Designing a minibinder against replication factor A protein 3 from Pucciniales

The target is replication factor A protein 3 from the rust fungi (Pucciniales), the small subunit of a complex that binds single-stranded DNA. The sequence used may cover just one domain.

Target sequence: MDAPTPRINSSMLPNYIGRVVRISGKLISLQTEAVIESTDGGQITVIVAPNSLIGSDTFLEIIGKVESDNTIREMDTCNFGENYDLQLAQAVVEITNNPMFVSKQHPCFDLS

The starting binder is a 63-residue helical protein: SKILNEMRDVLGPEIFERLITNPEAAQILLKDFGLDGVDLENMSPEERRKAVKEKFEELEKLQ

Co-folded model of the target and the binder:
């Protein structure tokens, strides 16, 4: 019944400042902060949480709060190994955020 | 299914077919449309295509 956490990419970050989102990507670097390449090819800076799981795998999904147009604060991370298909992840982002399909994503939310 | 045909038009046939037969991606797609409750991991690609099609046909009956 609850609406899912929005699944977005780097180009959408400015529209989601202050919100919790899901972003899939490829780990580019990990220093004090992490940098990931999102499904649209854009780079996102990740403010890493204590005891973060970032760094285990090349591909990952971050659940985090958007802090700016290029930065998210990590809340949780799922590692996907070395063979994750970012092209398909981008396809899901495109479908689920396309206005053509948005009204169809919630059961019984529009009974008209 | 009209919804699936529209998705195919947006994504192109190659990406669309991969989306609905990939167990992880198809499961996410179903979940985002409120159509959860199908275990796709133990299916063949053809079984996944059928299951996804059936779920979106169920959704269309509610509209």
């Amino acid at each position: 019944m609850d609406a899912p956490t929005p699944r977005i990419n780097s180009s959408m970050l400015p529209n989601y400042i202050g919100r919790v989102v899901r972003i899939s990507g490829k780990l580019i670097s990990l220093q004090t902060e992490a940098v990931i390449e999102s499904t649209d090819g854009g780079q996102i800076t990740v403010i890493v949480a204590p005891n973060s799981l970032i760094g285990s795998d090349t591909f990952l999904e971050i659940i985090g709060k958007v802090e700016s147009d290029n930065t998210i604060r990590e809340m949780d991370t799922c590692n996907f190994g070395e063979n994750y298909d970012l092209q398909l992840a981008q396809a899901v982002v495109e479908i689920t955020n396309n206005p053509m399909f948005v009204s169809k994503q919630h059961p019984c939310f529009d009974l008209s | 299914s009209k919804i699936l045909n529209e998705m195919r038009d947006v994504l192109g046939p190659e990406i669309f077919e991969r989306l609905i037969t990939n167990p992880e991606a198809a499961q996410i797609l179903l979940k985002d449309f409120g159509l959860d409750g199908v275990d796709l991991e133990n299916m063949s690609p053809e079984e996944r295509r059928k299951a996804v099609k059936e779920k979106f046909e169920e959704l269309e009956k509610l509209q």

The site centers on a target helix presenting Leu88, Ala91 and Ile95, and continues to Phe101 and Lys104. The binder's Ile3, Met7, Val10, Leu11 and Phe33 cover the hydrophobic patch around Ile95 and Phe101, while its Arg18 pairs with target Asp85. All structures are computed, and every verdict on binding is a prediction drawn from a modeled interface. Each variant is built on and compared with the reference, meaning the best design so far, and substitutions are always in the binder.

Glu24Thr is expected to give a stronger binder. Glu24, in helix 3, has no lasting contact, whereas threonine packs against target Phe80 and Tyr84, and the binder's Ala25 and Ile28 also reach this aromatic pair. A short, uncharged side chain probably sits more comfortably against the rings than a carboxylate. This variant becomes the reference.

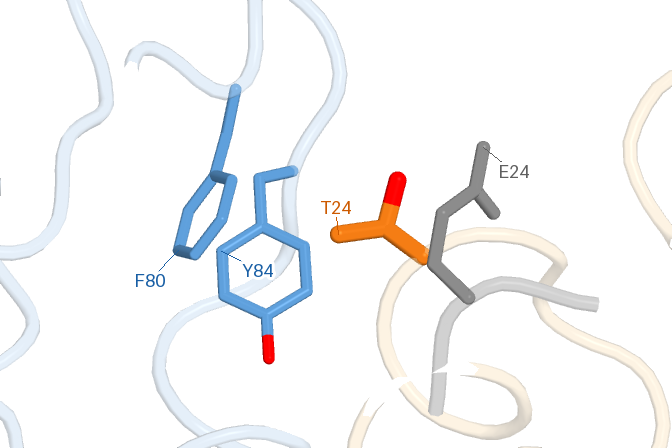
Glu24Thr beside target Phe80 and Tyr84, with the old side chain gray, the new one orange and target residues blue. The close-ups each come from a single predicted structure, whose polar contacts are dashed; a bond that most other predictions lack is treated as absent in the text.

With Leu19Phe/Thr24Glu/Gln63Leu, predicted binding is greatly reduced. The model cannot place the binder reliably, so the new contacts are unknown. The variant gives up the threonine that rests on target Phe80 and Tyr84, enlarges a helix 2 residue grazing Leu88 and Val92, and changes the terminal residue near Lys104. Any of these could contribute.

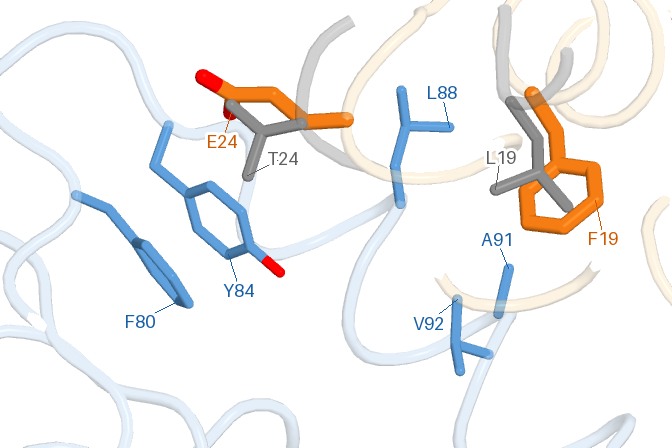
Leu19Phe and Thr24Glu with target Phe80, Tyr84, Leu88, Ala91 and Val92.

Lys55Ala is predicted to be harmless, with no gain either. Neither side chain at this helix 4 position holds a contact with the target. Binder Ala25 slips off target Tyr84, at no apparent cost. The reference keeps its lysine.

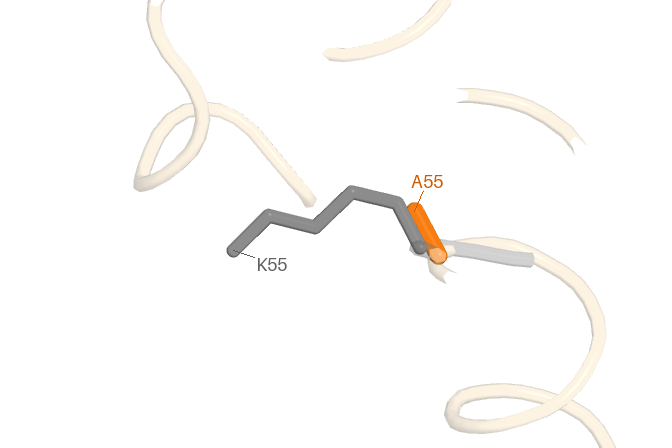
Lys55Ala, with no target residue close enough to draw.

Ile28Glu leaves predicted binding unchanged. Isoleucine in helix 3 packs on target Arg7 and Phe80. Glutamate keeps those contacts, forms a salt bridge with Arg7 and hydrogen bonds to target Ser24 and Tyr84, but also approaches the like charge of target Glu61. Repulsion and the cost of shedding water may cancel the gains, and the substitution is not kept.

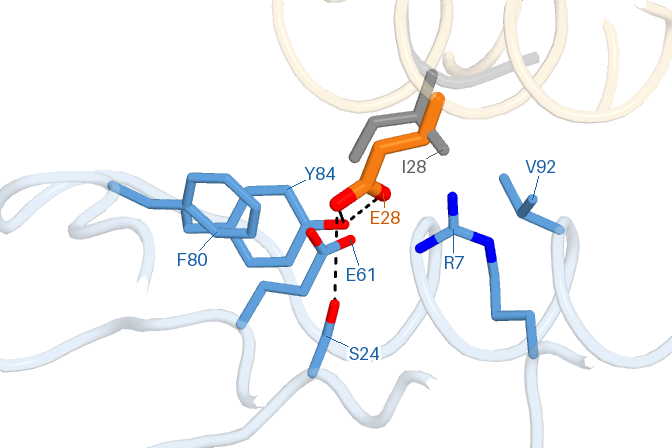
Ile28Glu among target Arg7, Ser24, Glu61, Phe80, Tyr84 and Val92.

Gly34Met also makes no difference to predicted binding. The glycine, in the loop after helix 3, has no steady contact, and methionine only brushes target Gln105 and His106. It seems to find room there but little surface to bury.

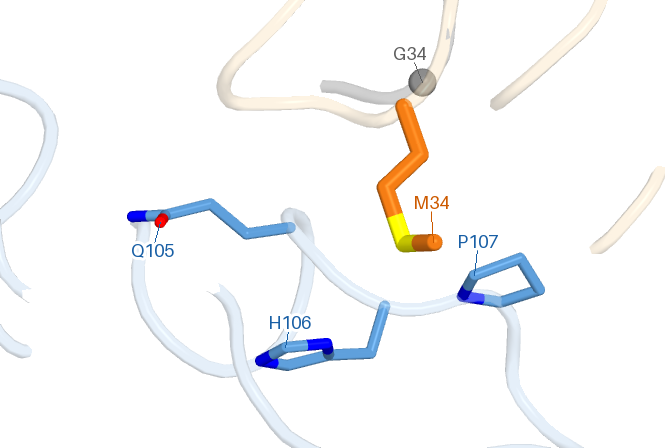
Gly34Met near target Gln105, His106 and Pro107.

Ala25Gly is expected to bind about as well as the reference. Removing the methyl group gives up this position's packing on target Tyr84 and Leu88. However, binder Leu19 now packs on Leu88, Ile28 on Tyr84, and Asn22 hydrogen bonds to the backbone of target Asn83, so neighbors appear to compensate.

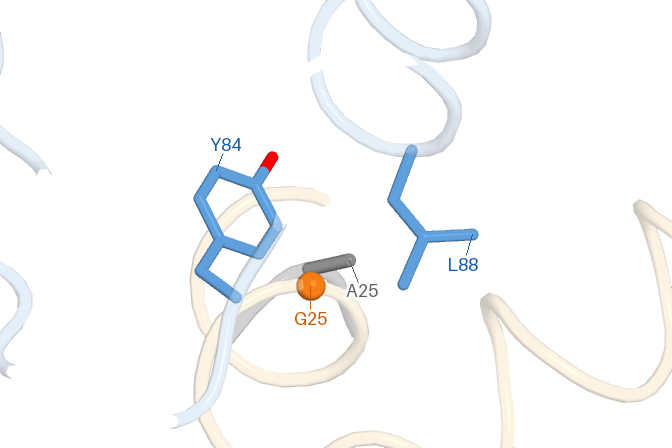
Ala25Gly with target Tyr84 and Leu88.

For Glu6Asp, predicted binding stays the same. Both acids pack from helix 1 against target Met100 and Phe101, suggesting that the extra length of glutamate is unnecessary.

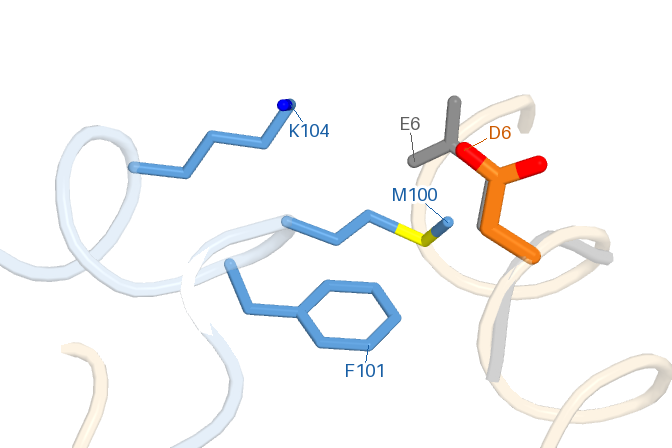
Glu6Asp beside target Met100, Phe101 and Lys104.

Leu19Asp is predicted to be very harmful, and no trustworthy pose emerges. Leucine only lightly touches target Leu88 and Val92, but those are hydrophobic neighbors, and a carboxylate there would probably lose water without finding a partner. Aspartate could also destabilize helix 2. Light contact does not make a position free to change.

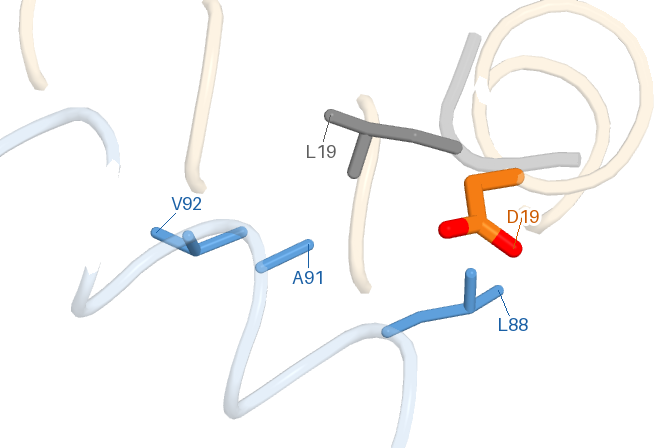
Leu19Asp overlaid on the reference pose, with target Leu88, Ala91 and Val92.

Phe33Arg is expected to be a much weaker binder. The phenylalanine at the end of helix 3 nestles among target Ile95, Phe101, Lys104 and Gln105. Arginine trades all that for a hydrogen bond to the Phe101 backbone, while binder Ile3 and Val10 lose their packing on Lys104 and Ile95, respectively. A flexible, charged side chain is apparently a poor filler for this largely nonpolar pocket.

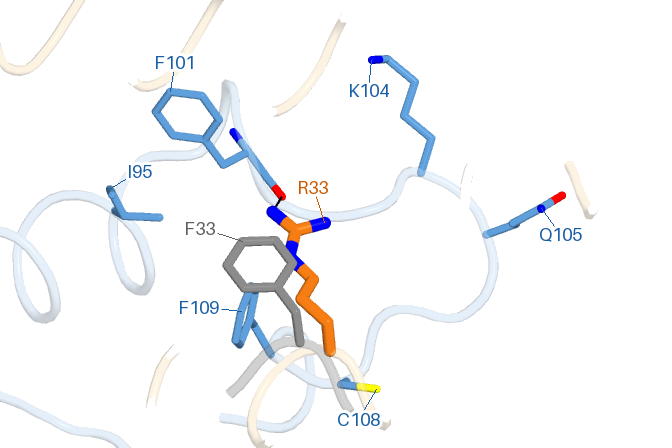
Phe33Arg with target Ile95, Phe101, Lys104, Gln105, Cys108 and Phe109.

Predicted binding is unchanged by Leu11Phe/Lys31Asn/Leu62Tyr. Phe11 keeps leucine's packing on target Ala91 and Ile95 and extends to Glu94, although binder Val10 loses Ile95. Asn31 removes a positive charge near target Arg22 without gaining a partner, and position 62 stays clear of the target. A larger hydrophobe seems to fit at position 11, but this combination offers no net benefit.

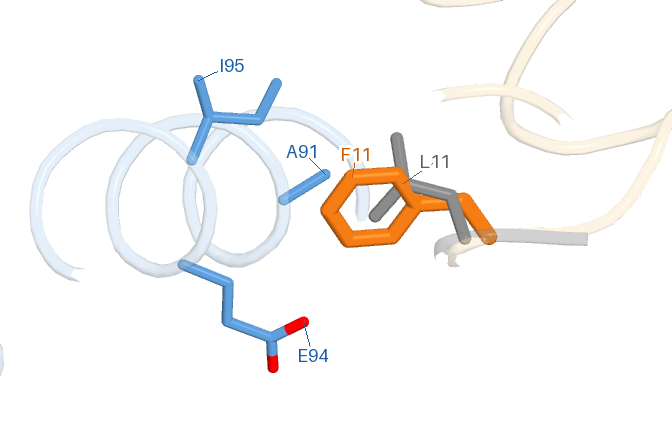
Leu11Phe against target Ala91, Glu94 and Ile95.

Leu11Asp/Asp32Glu/Phe33Glu sharply reduces predicted binding, and the model finds no convincing arrangement. Acids replace both Leu11 and Phe33, which cover target Ile95, a likely source of the damage. The variant also lengthens Asp32, which pairs with target Arg7 and packs on Thr96, and that effect cannot be separated from the others.

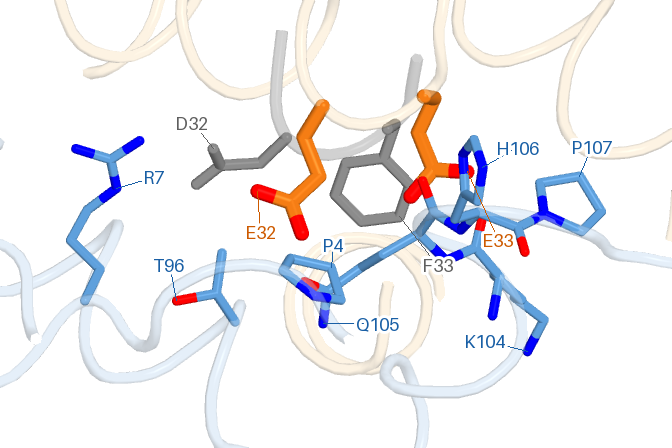
Asp32Glu and Phe33Glu overlaid on the reference pose, near target Arg7, Thr96, Lys104 and Gln105.

Asn22Ser/Ala25Phe/Lys31Ile is predicted to be neither helpful nor harmful. Phe25 spreads over target Tyr84, Asp85, Leu88 and Ala89, while Ser22 loosens its hold on Leu88 and Ile31 just grazes His106. Meanwhile binder Thr24 loses Phe80 and Tyr84, and Ile28 moves from Phe80 to Val92. The new ring appears to trade one set of contacts for another.

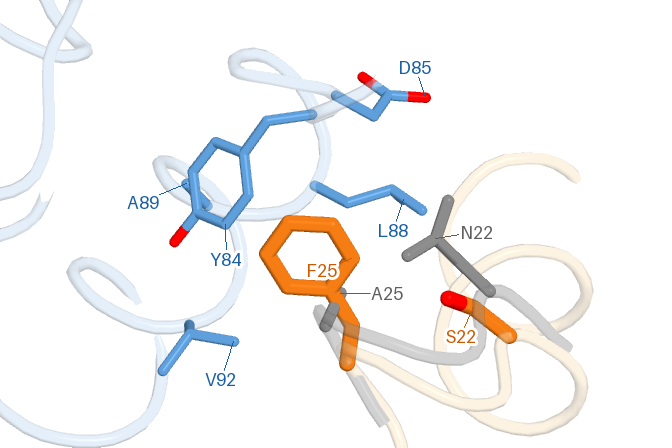
Ala25Phe and Asn22Ser with target Tyr84, Asp85, Leu88, Ala89 and Val92.

With Thr24Glu/Gln27Ile/Val38Glu, the design is expected to be a weaker binder. Positions 27 and 38 make no steady contact before or after. Restoring Glu24 removes the packing on target Phe80 and Tyr84, and binder Ala25 and Ile28 lose their hold on those rings too. This mirrors the first variant and makes position 24 the likeliest cause, though the other substitutions may contribute.

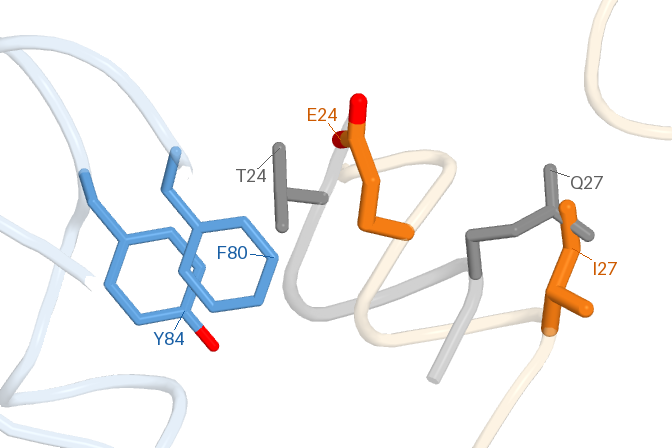
Thr24Glu and Gln27Ile with target Phe80 and Tyr84.

Asn22Asp/Leu62Tyr/Gln63Glu has no appreciable effect on predicted binding. Aspartate, in the loop before helix 3, packs on target Leu88 just as the similarly shaped asparagine does. Tyr62 finds no partner, and Glu63 gives up only a faint touch on target Lys104.

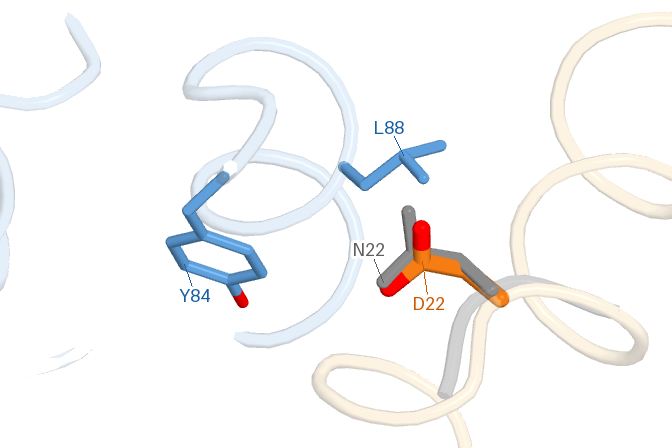
Asn22Asp next to target Tyr84 and Leu88.

Leu19Phe on its own is predicted to be harmful. Where leucine grazes target Leu88 and Val92, phenylalanine packs on Ala91, Val92 and Ile95, so the contacts alone do not explain the loss. The ring may crowd the interface or the binder's core. Taken with Leu19Asp, this suggests that the position needs a hydrophobe of moderate size.

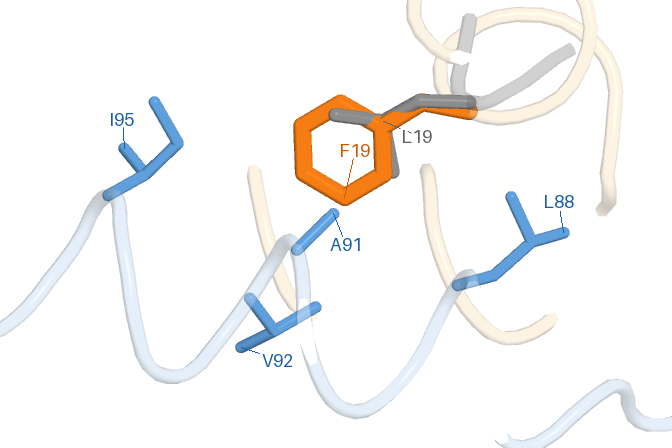
Leu19Phe against target Leu88, Ala91, Val92 and Ile95.

Phe33Ile/Leu62Ala/Gln63Leu reduces predicted binding. The pose shifts, and Ile33 rests on target Phe109 instead of in the pocket by Ile95 and Phe101. Binder Ile3, Val10 and Thr24 all lose packing, while Ala62 touches nothing and Leu63 merely skims target Cys108. Losing the ring is a plausible cause, but it is not isolated here.

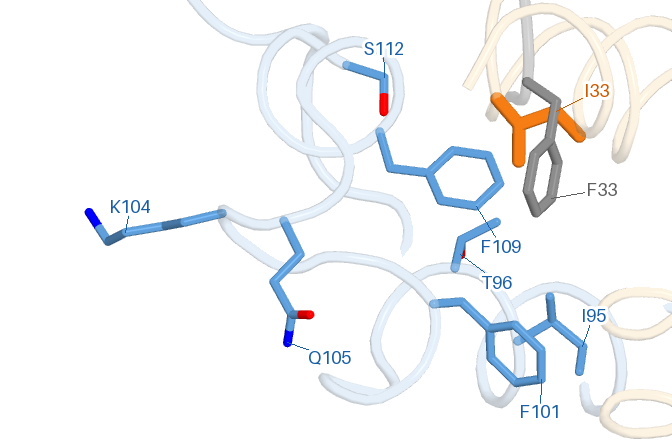
Phe33Ile with target Ile95, Thr96, Phe101, Lys104, Gln105, Phe109 and Ser112.

Thr24Glu/Ile28Thr/Phe33Ile leaves predicted binding about where it was. Glu24 loses target Phe80 and Tyr84, Thr28 only brushes Arg7 and Val92, and Ile33 leaves the pocket for Thr96. The binder shifts so that its Leu29 covers target Ile95, while Val10 loses Ile95 and Phe101. Since Thr24Glu and Phe33Ile both appear in weaker variants, the new pose or the smaller residue at 28 may be compensating. The reference stays as it is.

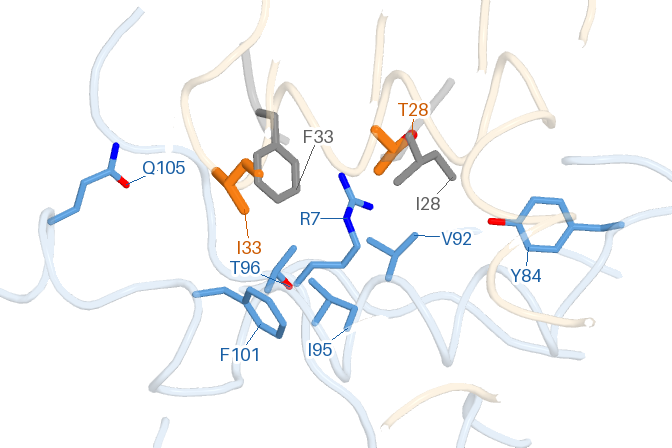
Phe33Ile and Ile28Thr with target Arg7, Tyr84, Val92, Ile95, Thr96, Phe101 and Gln105.

Ile28Ala improves predicted binding. Alanine gives up isoleucine's packing on target Arg7 and Phe80, keeping only a light touch on Arg7 and Val92. Elsewhere, binder Leu19 now packs on Ala91 and Val92, and Asp32 on Arg7. Less bulk probably lets the binder settle closer, which the longer glutamate might not allow. This variant becomes the reference.

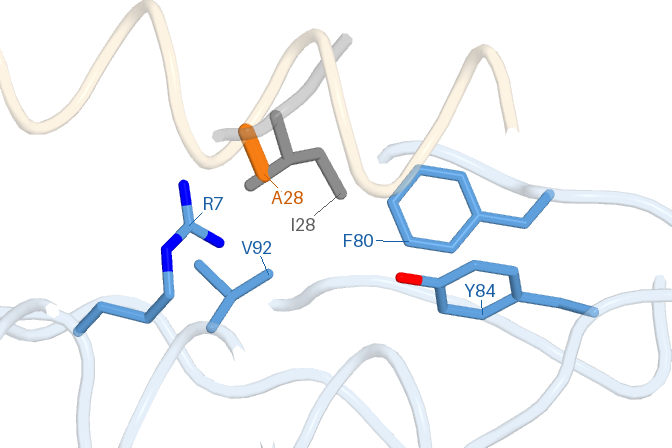
Ile28Ala with target Arg7, Phe80, Tyr84 and Val92.

Lys31Glu/Asp36Glu/Lys55Ala is predicted to be helpful. Lys31 sits near the like charge of target Arg22, whereas Glu31 forms a salt bridge with Arg7. Asp36 has no steady contact, but Glu36 packs on target Cys108 and its backbone hydrogen bonds to those of Phe109 and Leu111. Ala55 grazes Leu111, and the backbone of binder Ala28 gains a hydrogen bond to Arg7. Lys55Ala alone was neutral on an earlier reference, which points toward the glutamates, but no substitution can be credited individually. All three are kept.

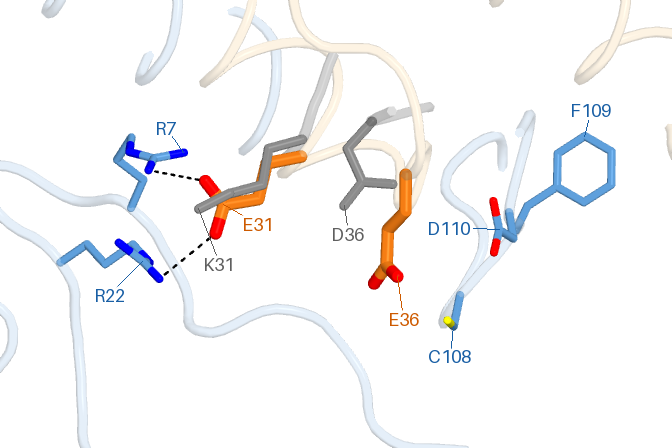
Asp36Glu and Lys31Glu with target Arg7, Arg22, Cys108, Phe109 and Asp110.

That variant is the best overall. It carries Glu24Thr/Ile28Ala/Lys31Glu/Asp36Glu/Lys55Ala, has a confidently modeled interface, and is expected to be a much stronger binder than the starting design.

Final sequence: SKILNEMRDVLGPEIFERLITNPTAAQALLEDFGLEGVDLENMSPEERRKAVKEAFEELEKLQ

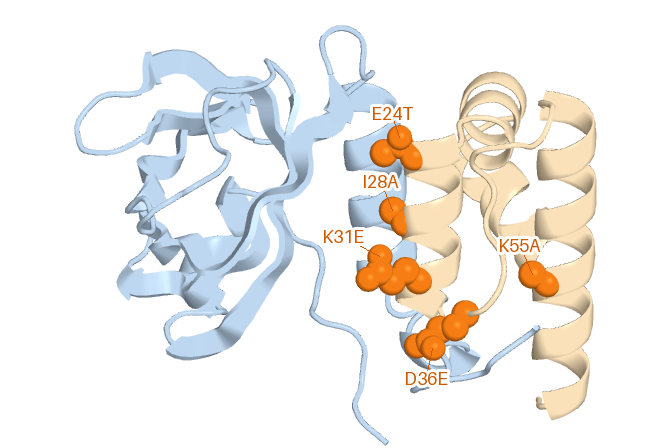
The final complex, with the target pale blue, the binder pale orange and side chains that differ from the start shown as orange spheres.

The predictions favor a hydrophobic center, with binder Ile3, Met7, Val10, Leu11 and Phe33 covering target Ala91, Ile95 and Phe101. Phenylalanine is the best-supported choice at 33, where isoleucine breaks even only in one combination with a shifted pose. Leucine suits position 19, beside target Val92. Along helix 3, the preference is for a short, uncharged threonine at 24 against target Phe80 and Tyr84, and a small alanine at 28.

Around that center, the favored design pairs binder Arg18 with target Asp85, Glu6 with Lys104, and both Glu31 and Asp32 with Arg7. Its loop from Gly34 to Val38 lies along the target's C-terminal tail, using backbone hydrogen bonds and packing on Cys108, Phe109 and Leu111. The predictions argue against charge at binder positions 19 and 33, and probably 11, against an aromatic ring at 19, and generally against glutamate at 24. Added bulk at 11, 25 or 34 brings no predicted gain in the variants tried, even where it touches more of the target.